The target is the molybdopterin synthase sulfur carrier subunit from the Terrabacteria group.

Target sequence: MASRILKAVITHEMRPHRPMKIAIKLFAGLRDRAGTGDLSVELPEGATVRDAIEAAQHNAPKKWAAPTSLMAAVNNEYVEFTDTVADGDELALIPPVSGG

Starting nanobody binder, numbered sequentially along the chain: QVQLQESGGGLVAAGGSLRLSCAASGNISNIFWMGWYRQAPGKERELVASITSEGRTKYADSVKGRFTISRDNAKNTVYLAMASLKPEDTAVYYCAAYKYLDGGVISPGIRGEYYWGQGTQVTVSS

All structures here are computer models, and every effect on binding is predicted from them rather than measured.

What happens when the binder's CDR3 loop takes the swaps Val105Gly, Pro108Val and Ile110Val?

Result: The variant is predicted to bind more tightly and becomes the template, the design on which further swaps are made. Positions 105 and 108 have no stable target contact before or after. Val110 keeps isoleucine's backbone hydrogen bonds to the target's strand at Ser40 and Glu42 and still rests against Val41, but trades target Asn59 for His58. The pose shifts, bringing binder Ile106 against target Leu39 and taking binder Phe32 off target Asp51. The loop may settle better, though no single swap can be credited.

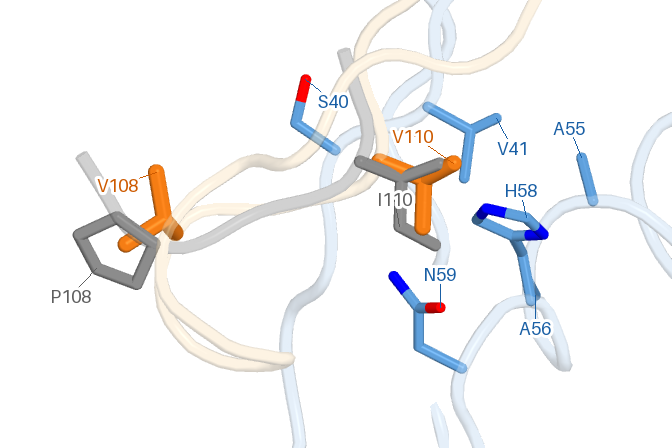
Ile110Val and Pro108Val near target Ser40, Val41, His58 and Asn59, with old side chains gray, new ones orange and target residues blue. Each close-up shows one of several predicted models, with close polar atoms joined by dashes; only those that persist from model to model count as bonds in the text.

How does the binder respond to Lys58Asn in CDR2 with Tyr98Phe in CDR3?

Result: This pair is predicted to strengthen binding, and both swaps join the template. Lys58 lay against target Gly46, which Asn58 only grazes. Phe98 keeps tyrosine's contacts with target Pro19, Glu42, Leu43 and Pro44 while giving up its hydrogen bonds to the target backbone. A plain aromatic ring may suit this largely nonpolar patch, but either swap could be responsible.

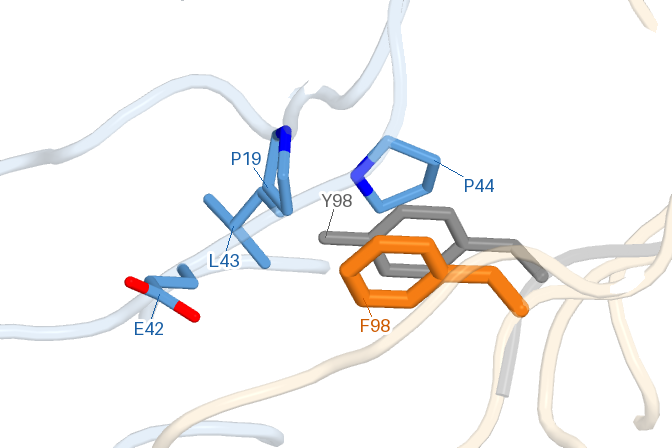
Tyr98Phe beside target Pro19, Glu42, Leu43 and Pro44.

What comes of Phe32Met and Trp33Tyr in CDR1, together with Gly105Ser in CDR3?

Result: The variant is predicted to bind more weakly. Both CDR1 positions still touch target Pro44, while position 105 loses its faint contact with target Asn59. In the binder's framework, Tyr37 loses a hydrogen bond to target Glu45. Broad rings may cover a proline better than these replacements do, although the swaps are not tested separately.

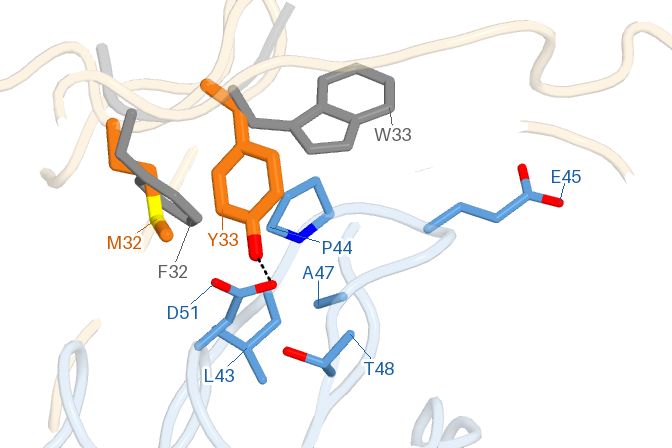
Trp33Tyr and Phe32Met around target Leu43, Pro44 and Asp51.

How does CDR3 fare with Tyr100Phe, Gly103Ser and Tyr114Phe?

Result: Together they are predicted to weaken binding. Phe100 retains target Ala55 and His58 and adds Leu43, and Ser103 brushes target Asn59 as glycine did. Phe114 keeps its packing but lacks the hydroxyl that bonded to the backbone of target Glu45. Binder Tyr37 also loses its bond to Glu45, while binder Phe32 gains contact with target Asp51. Which change matters is unresolved.

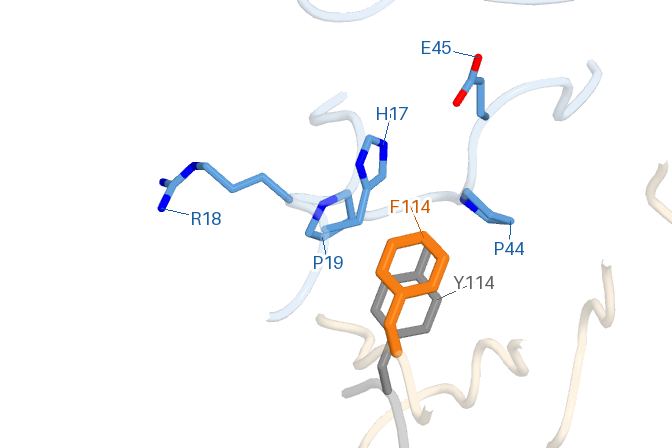
Tyr114Phe beside target His17, Pro19, Pro44 and Glu45.

What does Arg56Ser in CDR2 do on its own?

Result: It is predicted to strengthen binding and is carried into the template. Arg56 formed salt bridges with Asp51 and Glu54 on the target's helix, but also pressed against the target's positively charged Arg50. Ser56 simply hydrogen bonds to target Glu54. Relief from charge repulsion and crowding plausibly outweighs the lost salt bridges.

The surroundings adjust too. Binder Phe32 moves from target Pro44 onto Glu54 and Ala55, binder Tyr37 now bonds to the backbone of target Glu45, and binder Leu47 leaves that glutamate.

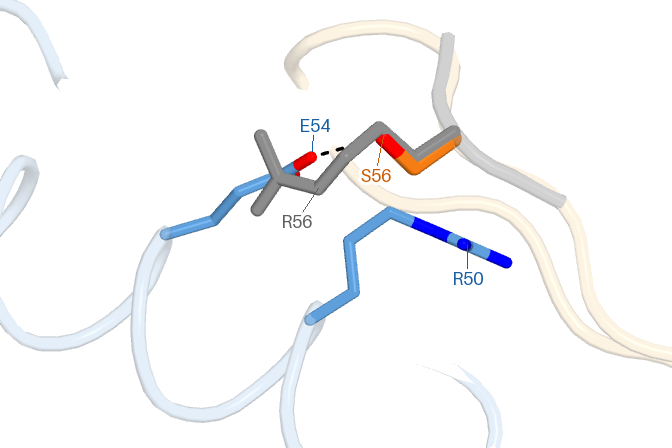
Arg56Ser near target Arg50 and Glu54, with the old binder laid onto the new pose.

What is the effect of Asn30His in CDR1?

Result: Predicted binding is essentially unchanged, and the template keeps Asn30. Either side chain only skims target His58, so the position seems too peripheral for this swap to matter.

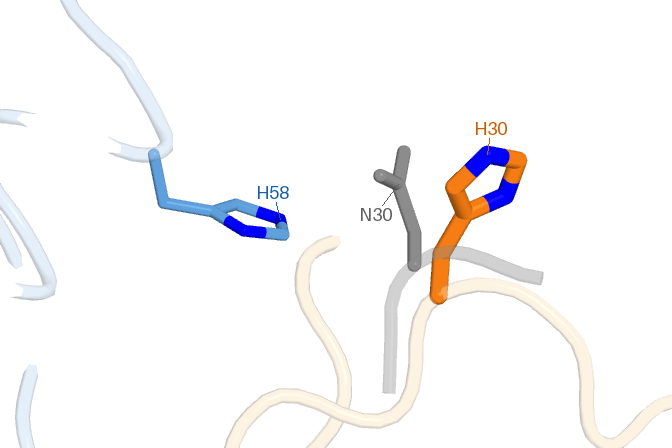
Asn30His near target His58.

What follows from Ser56Arg in CDR2, combined with Arg111Pro and Tyr114Leu in CDR3?

Result: The variant is predicted to bind much more weakly. Arg56 regains a salt bridge to target Glu54 but again crowds target Arg50, and the binder's own Glu54 now sits close to the like-charged target Glu54. Pro111 keeps little of arginine's contact with target Glu42. Leu114 touches target His17 and Pro44, losing Pro19 and the bond to Glu45.

Binder Ile106 picks up target Pro61, but binder Val110 loses its backbone bonds to target Ser40 and Glu42 and its contact with Val41. Proline restricts backbone shape, so it may break this neighboring strand pairing, adding to the likely cost of restoring Arg56.

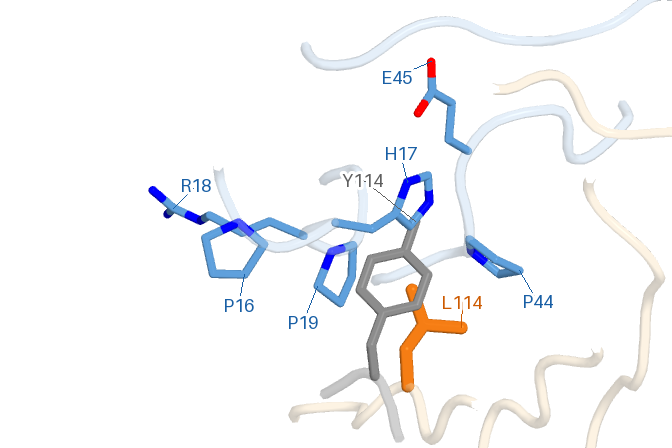
Tyr114Leu near target His17, Pro19, Pro44 and Glu45.

How do Phe32Ile in CDR1, Glu54Trp in CDR2 and Tyr114Pro in CDR3 work together?

Result: They are predicted to weaken binding sharply. Phe32 spanned target Leu43, Glu54, Ala55 and His58, whereas Ile32 reaches only His58. Trp54 keeps contact with target Glu54 and adds His58, and Pro114 retains only target Pro19. Binder Thr52 loses its hold on target Glu54 and binder Tyr100 leaves target His58, though binder Tyr37 gains packing against target Glu45. Losing a ring and adding bulk nearby may disturb the fit along the helix.

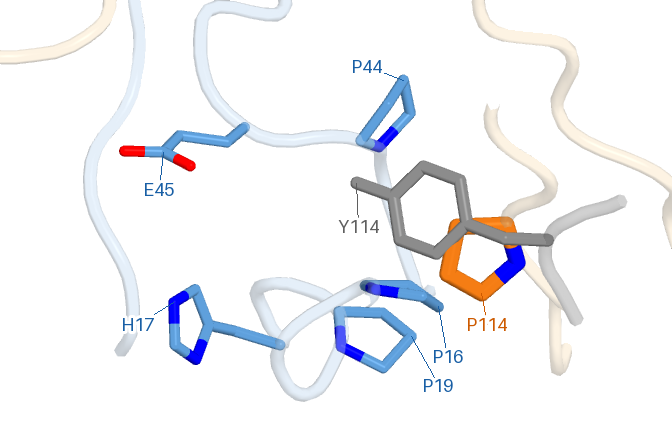
Tyr114Pro near target Pro19, Pro44 and Glu45.

What about Glu54Thr and Thr57Val in CDR2, with Gly109Ala in CDR3?

Result: The variant is predicted to bind about as tightly as the template, which stays as it is. Thr54 hydrogen bonds to target Glu54, where the binder's glutamate merely packed. Val57 comes just within reach of target Arg50, and Ala109, like glycine, grazes target Ser40. Replacing an acid opposite another acid looks sensible, yet brings no net gain in this combination.

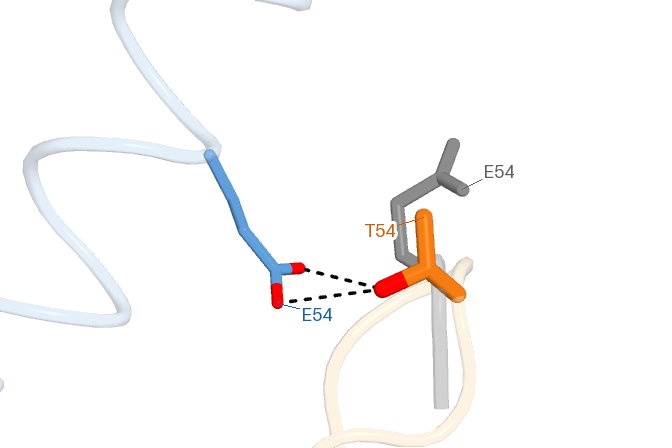
The binder's Glu54Thr swap opposite target Glu54.

What happens with Phe32Leu in CDR1 plus Phe98Leu and Tyr100Ile in CDR3?

Result: This variant is predicted to bind far more weakly. Modelling finds no reliable placement for it, so its contacts cannot be described. In the template, binder Phe32 and Tyr100 lie against the target's helix around His58, Tyr100 also bonds to the backbone of target Glu42, and Phe98 covers the patch around target Pro44. Smaller aliphatic side chains probably cannot replace all these rings at once.

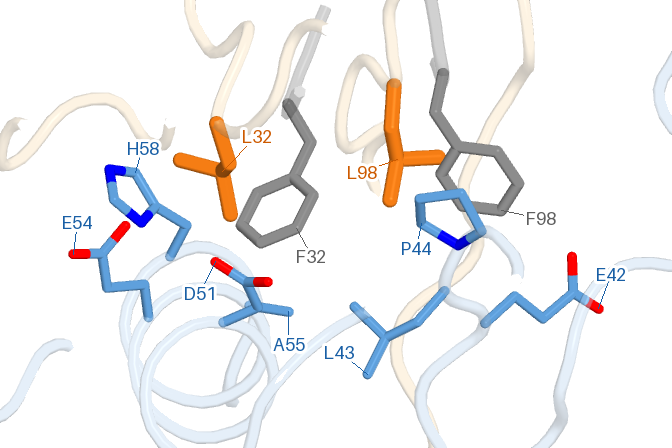
Phe98Leu and Phe32Leu with target Glu42, Leu43, Pro44, Glu54 and His58.

What does Tyr114Val in CDR3 do alone?

Result: Predicted binding holds about steady, and the swap is not adopted. Tyr114 lay against target Pro19 and Pro44 and bonded to the backbone of Glu45, while Val114 has only a glancing contact with Pro19. The tyrosine's contacts therefore seem dispensable, and their loss alone is a poor explanation for the earlier setbacks involving this position.

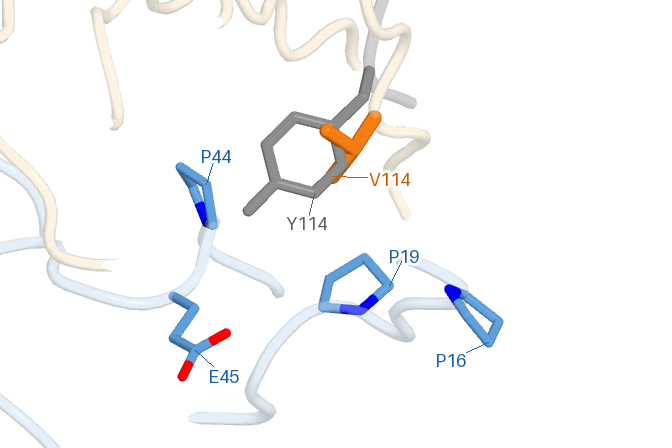
Tyr114Val near target Pro19, Pro44 and Glu45.

How does Val108Leu in CDR3 compare?

Result: It leaves predicted binding much the same, so Val108 stays. Neither residue makes lasting contact with the target, leaving the larger side chain no obvious surface to cover.

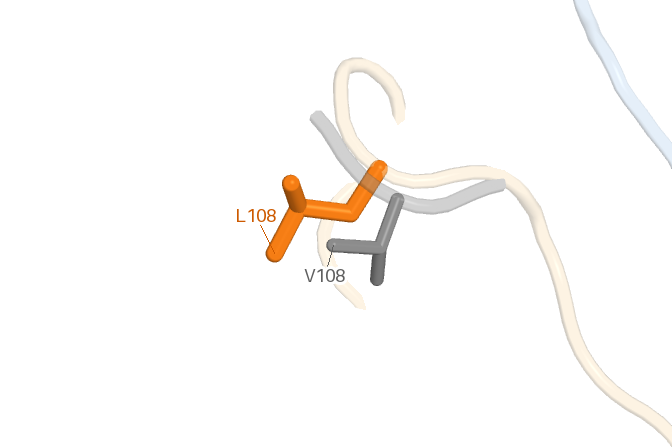
Val108Leu, with no target residue close enough to be drawn.

What comes of pairing Phe98Tyr with Gly109Asn in CDR3?

Result: The pair is predicted to weaken binding. Tyr98 keeps the ring's contacts and adds a hydrogen bond to target Glu42, while Asn109 still only brushes target Ser40. Binder Val108 and Val110 gain contacts with target Thr36 and Leu39, respectively. These additions do not explain the decline. A hydroxyl at 98 may cost more to bury than its bond repays, consistent with the earlier Tyr98Phe variant, but neither comparison isolates it.

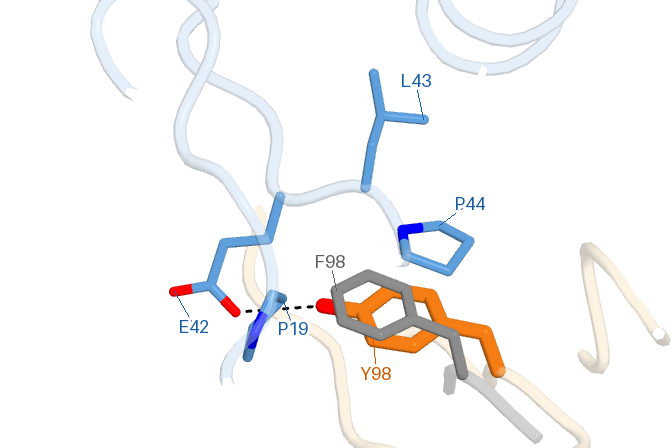
Phe98Tyr beside target Pro19, Glu42, Leu43 and Pro44.

What is the effect of Glu54Arg in CDR2 with Tyr114Lys in CDR3?

Result: The variant is predicted to bind more weakly. Arg54 rests against target Glu54 as the glutamate did, without forming a salt bridge. Lys114 keeps target Pro44 but loses Pro19 and the bond to Glu45. Since valine is tolerated at 114, the cost may come from adding positive charges that find no partner.

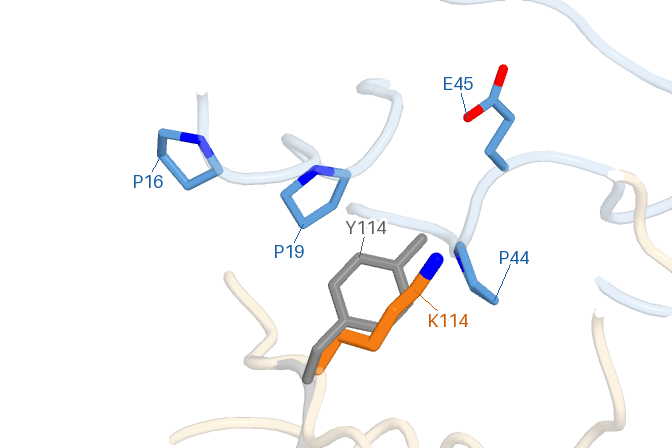
Tyr114Lys near target Pro19, Pro44 and Glu45.

What does Ile106Thr in CDR3 change?

Result: It is predicted to make little difference and is not kept. In this template Ile106 has no consistent target contact, and neither does threonine, so making the position more polar appears harmless.

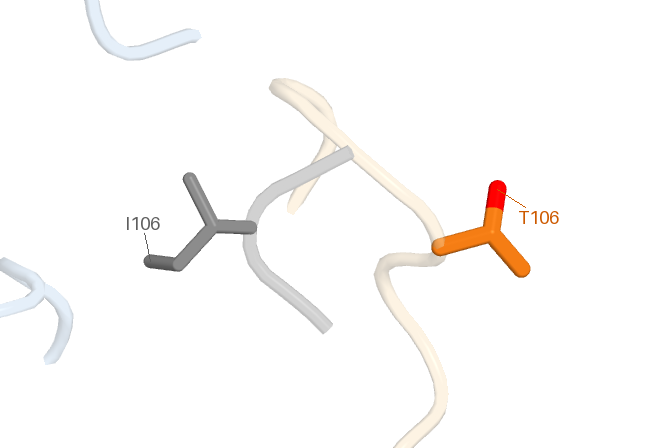
Ile106Thr, with the old binder laid onto the new pose and no target residue near enough to draw.

How does the binder take Gly109Arg in CDR3?

Result: The variant is predicted to bind about as well as the template, which retains glycine. Despite its length and charge, Arg109 only grazes target Ser40. The position seems to leave room for a large side chain without offering it a partner.

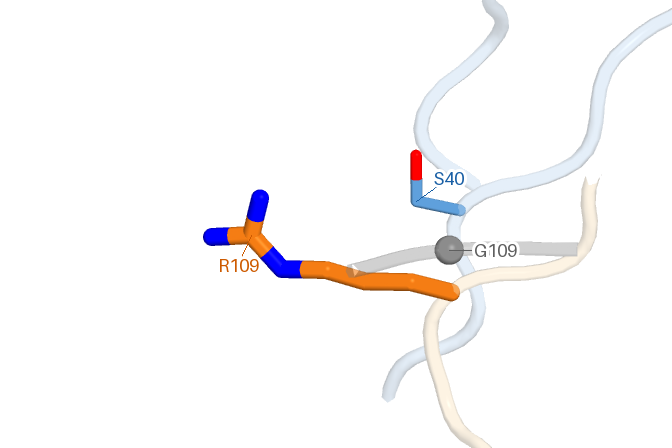
Gly109Arg near target Ser40.

What follows from Tyr100Phe and Arg111His in CDR3?

Result: Predicted binding stays roughly level, and neither swap is retained. Phe100 loses the hydrogen bond to the backbone of target Glu42, keeps His58 and Asn59, and adds Ala55. His111 lies against target Glu42 as arginine did and also hydrogen bonds to it. The hydroxyl at 100 may be optional, or the new bond may compensate.

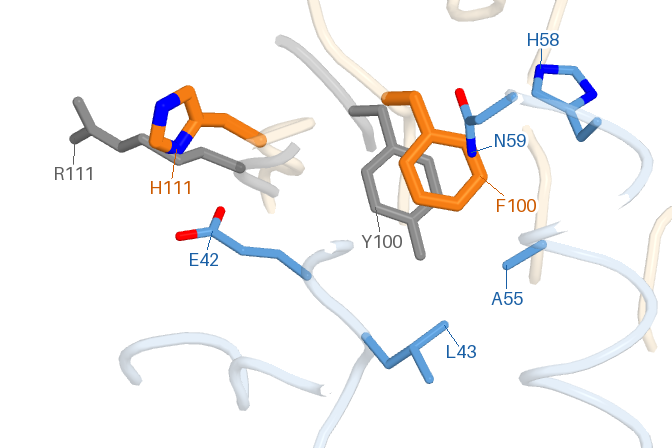
Tyr100Phe and Arg111His near target Glu42, Ala55, His58 and Asn59.

How do Thr57Ile in CDR2 and Phe98Leu and Tyr114Phe in CDR3 fare together?

Result: They are predicted to weaken binding. Position 57 stays clear of the target. Leu98 keeps only target Pro44, losing Pro19, Glu42 and Leu43, and Phe114 likewise retains only Pro44. Binder Thr52 and Asn58 stop packing against target Glu54 and Thr48, respectively. Given the tolerance for valine at 114, the missing ring at 98 is the likeliest cause, though it is not isolated.

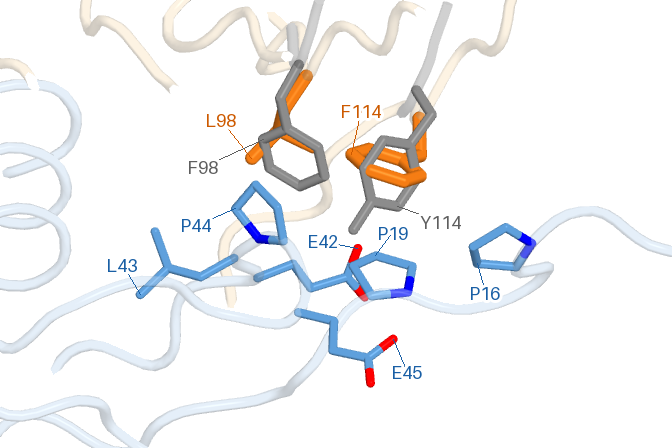
Tyr114Phe and Phe98Leu near target Pro19, Glu42, Leu43 and Pro44.

Which design comes out best?

The template carrying Arg56Ser, Lys58Asn, Tyr98Phe, Val105Gly, Pro108Val and Ile110Val is predicted to bind much more tightly than the starting nanobody, and its interface is modelled with confidence.

Its sequence is: QVQLQESGGGLVAAGGSLRLSCAASGNISNIFWMGWYRQAPGKERELVASITSEGSTNYADSVKGRFTISRDNAKNTVYLAMASLKPEDTAVYYCAAFKYLDGGGISVGVRGEYYWGQGTQVTVSS

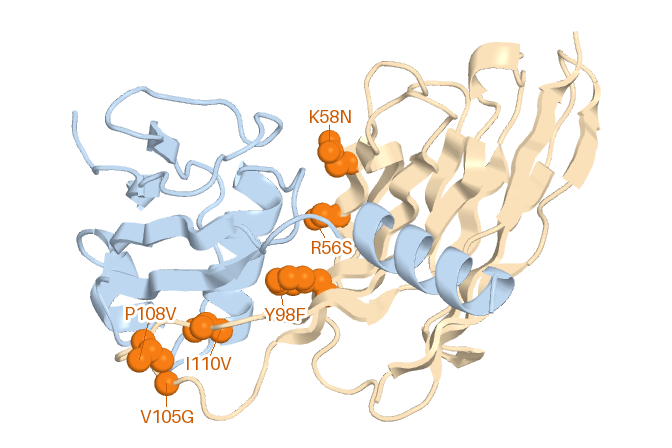
The final complex, with the target pale blue, the binder pale orange and side chains that differ from the start as orange spheres.

What does this target want from a binder?

The predictions favor a CDR3 backbone that pairs with the target's strand, with binder Val110 bonding to Ser40 and Glu42 and binder Gly112 to Glu42. They also favor aromatic rings: binder Phe98 over target Pro19, Leu43 and Pro44, binder Trp33 on Pro44, and binder Phe32 and Tyr100 against the helix around target His58. Phenylalanine appears acceptable at 100. Support for these rings comes from combined swaps, so their individual worth is uncertain.

The clearest single preference is for a small, neutral, polar residue at binder position 56, where serine joins binder Thr52 in bonding to target Glu54. In the framework, binder Tyr37 and Arg45 hold target Glu45 through a backbone hydrogen bond and a salt bridge. Binder positions 30, 106, 108, 109 and 114 each tolerate a lone swap without predicted gain.

The predictions argue against arginine at 56, beside target Arg50, and against stripping out the central rings. More tentatively, they disfavor proline at 111, a hydroxyl at 98, bulky residues at 54 and unpaired positive charge. An added hydrogen bond or salt bridge does not by itself mean tighter predicted binding.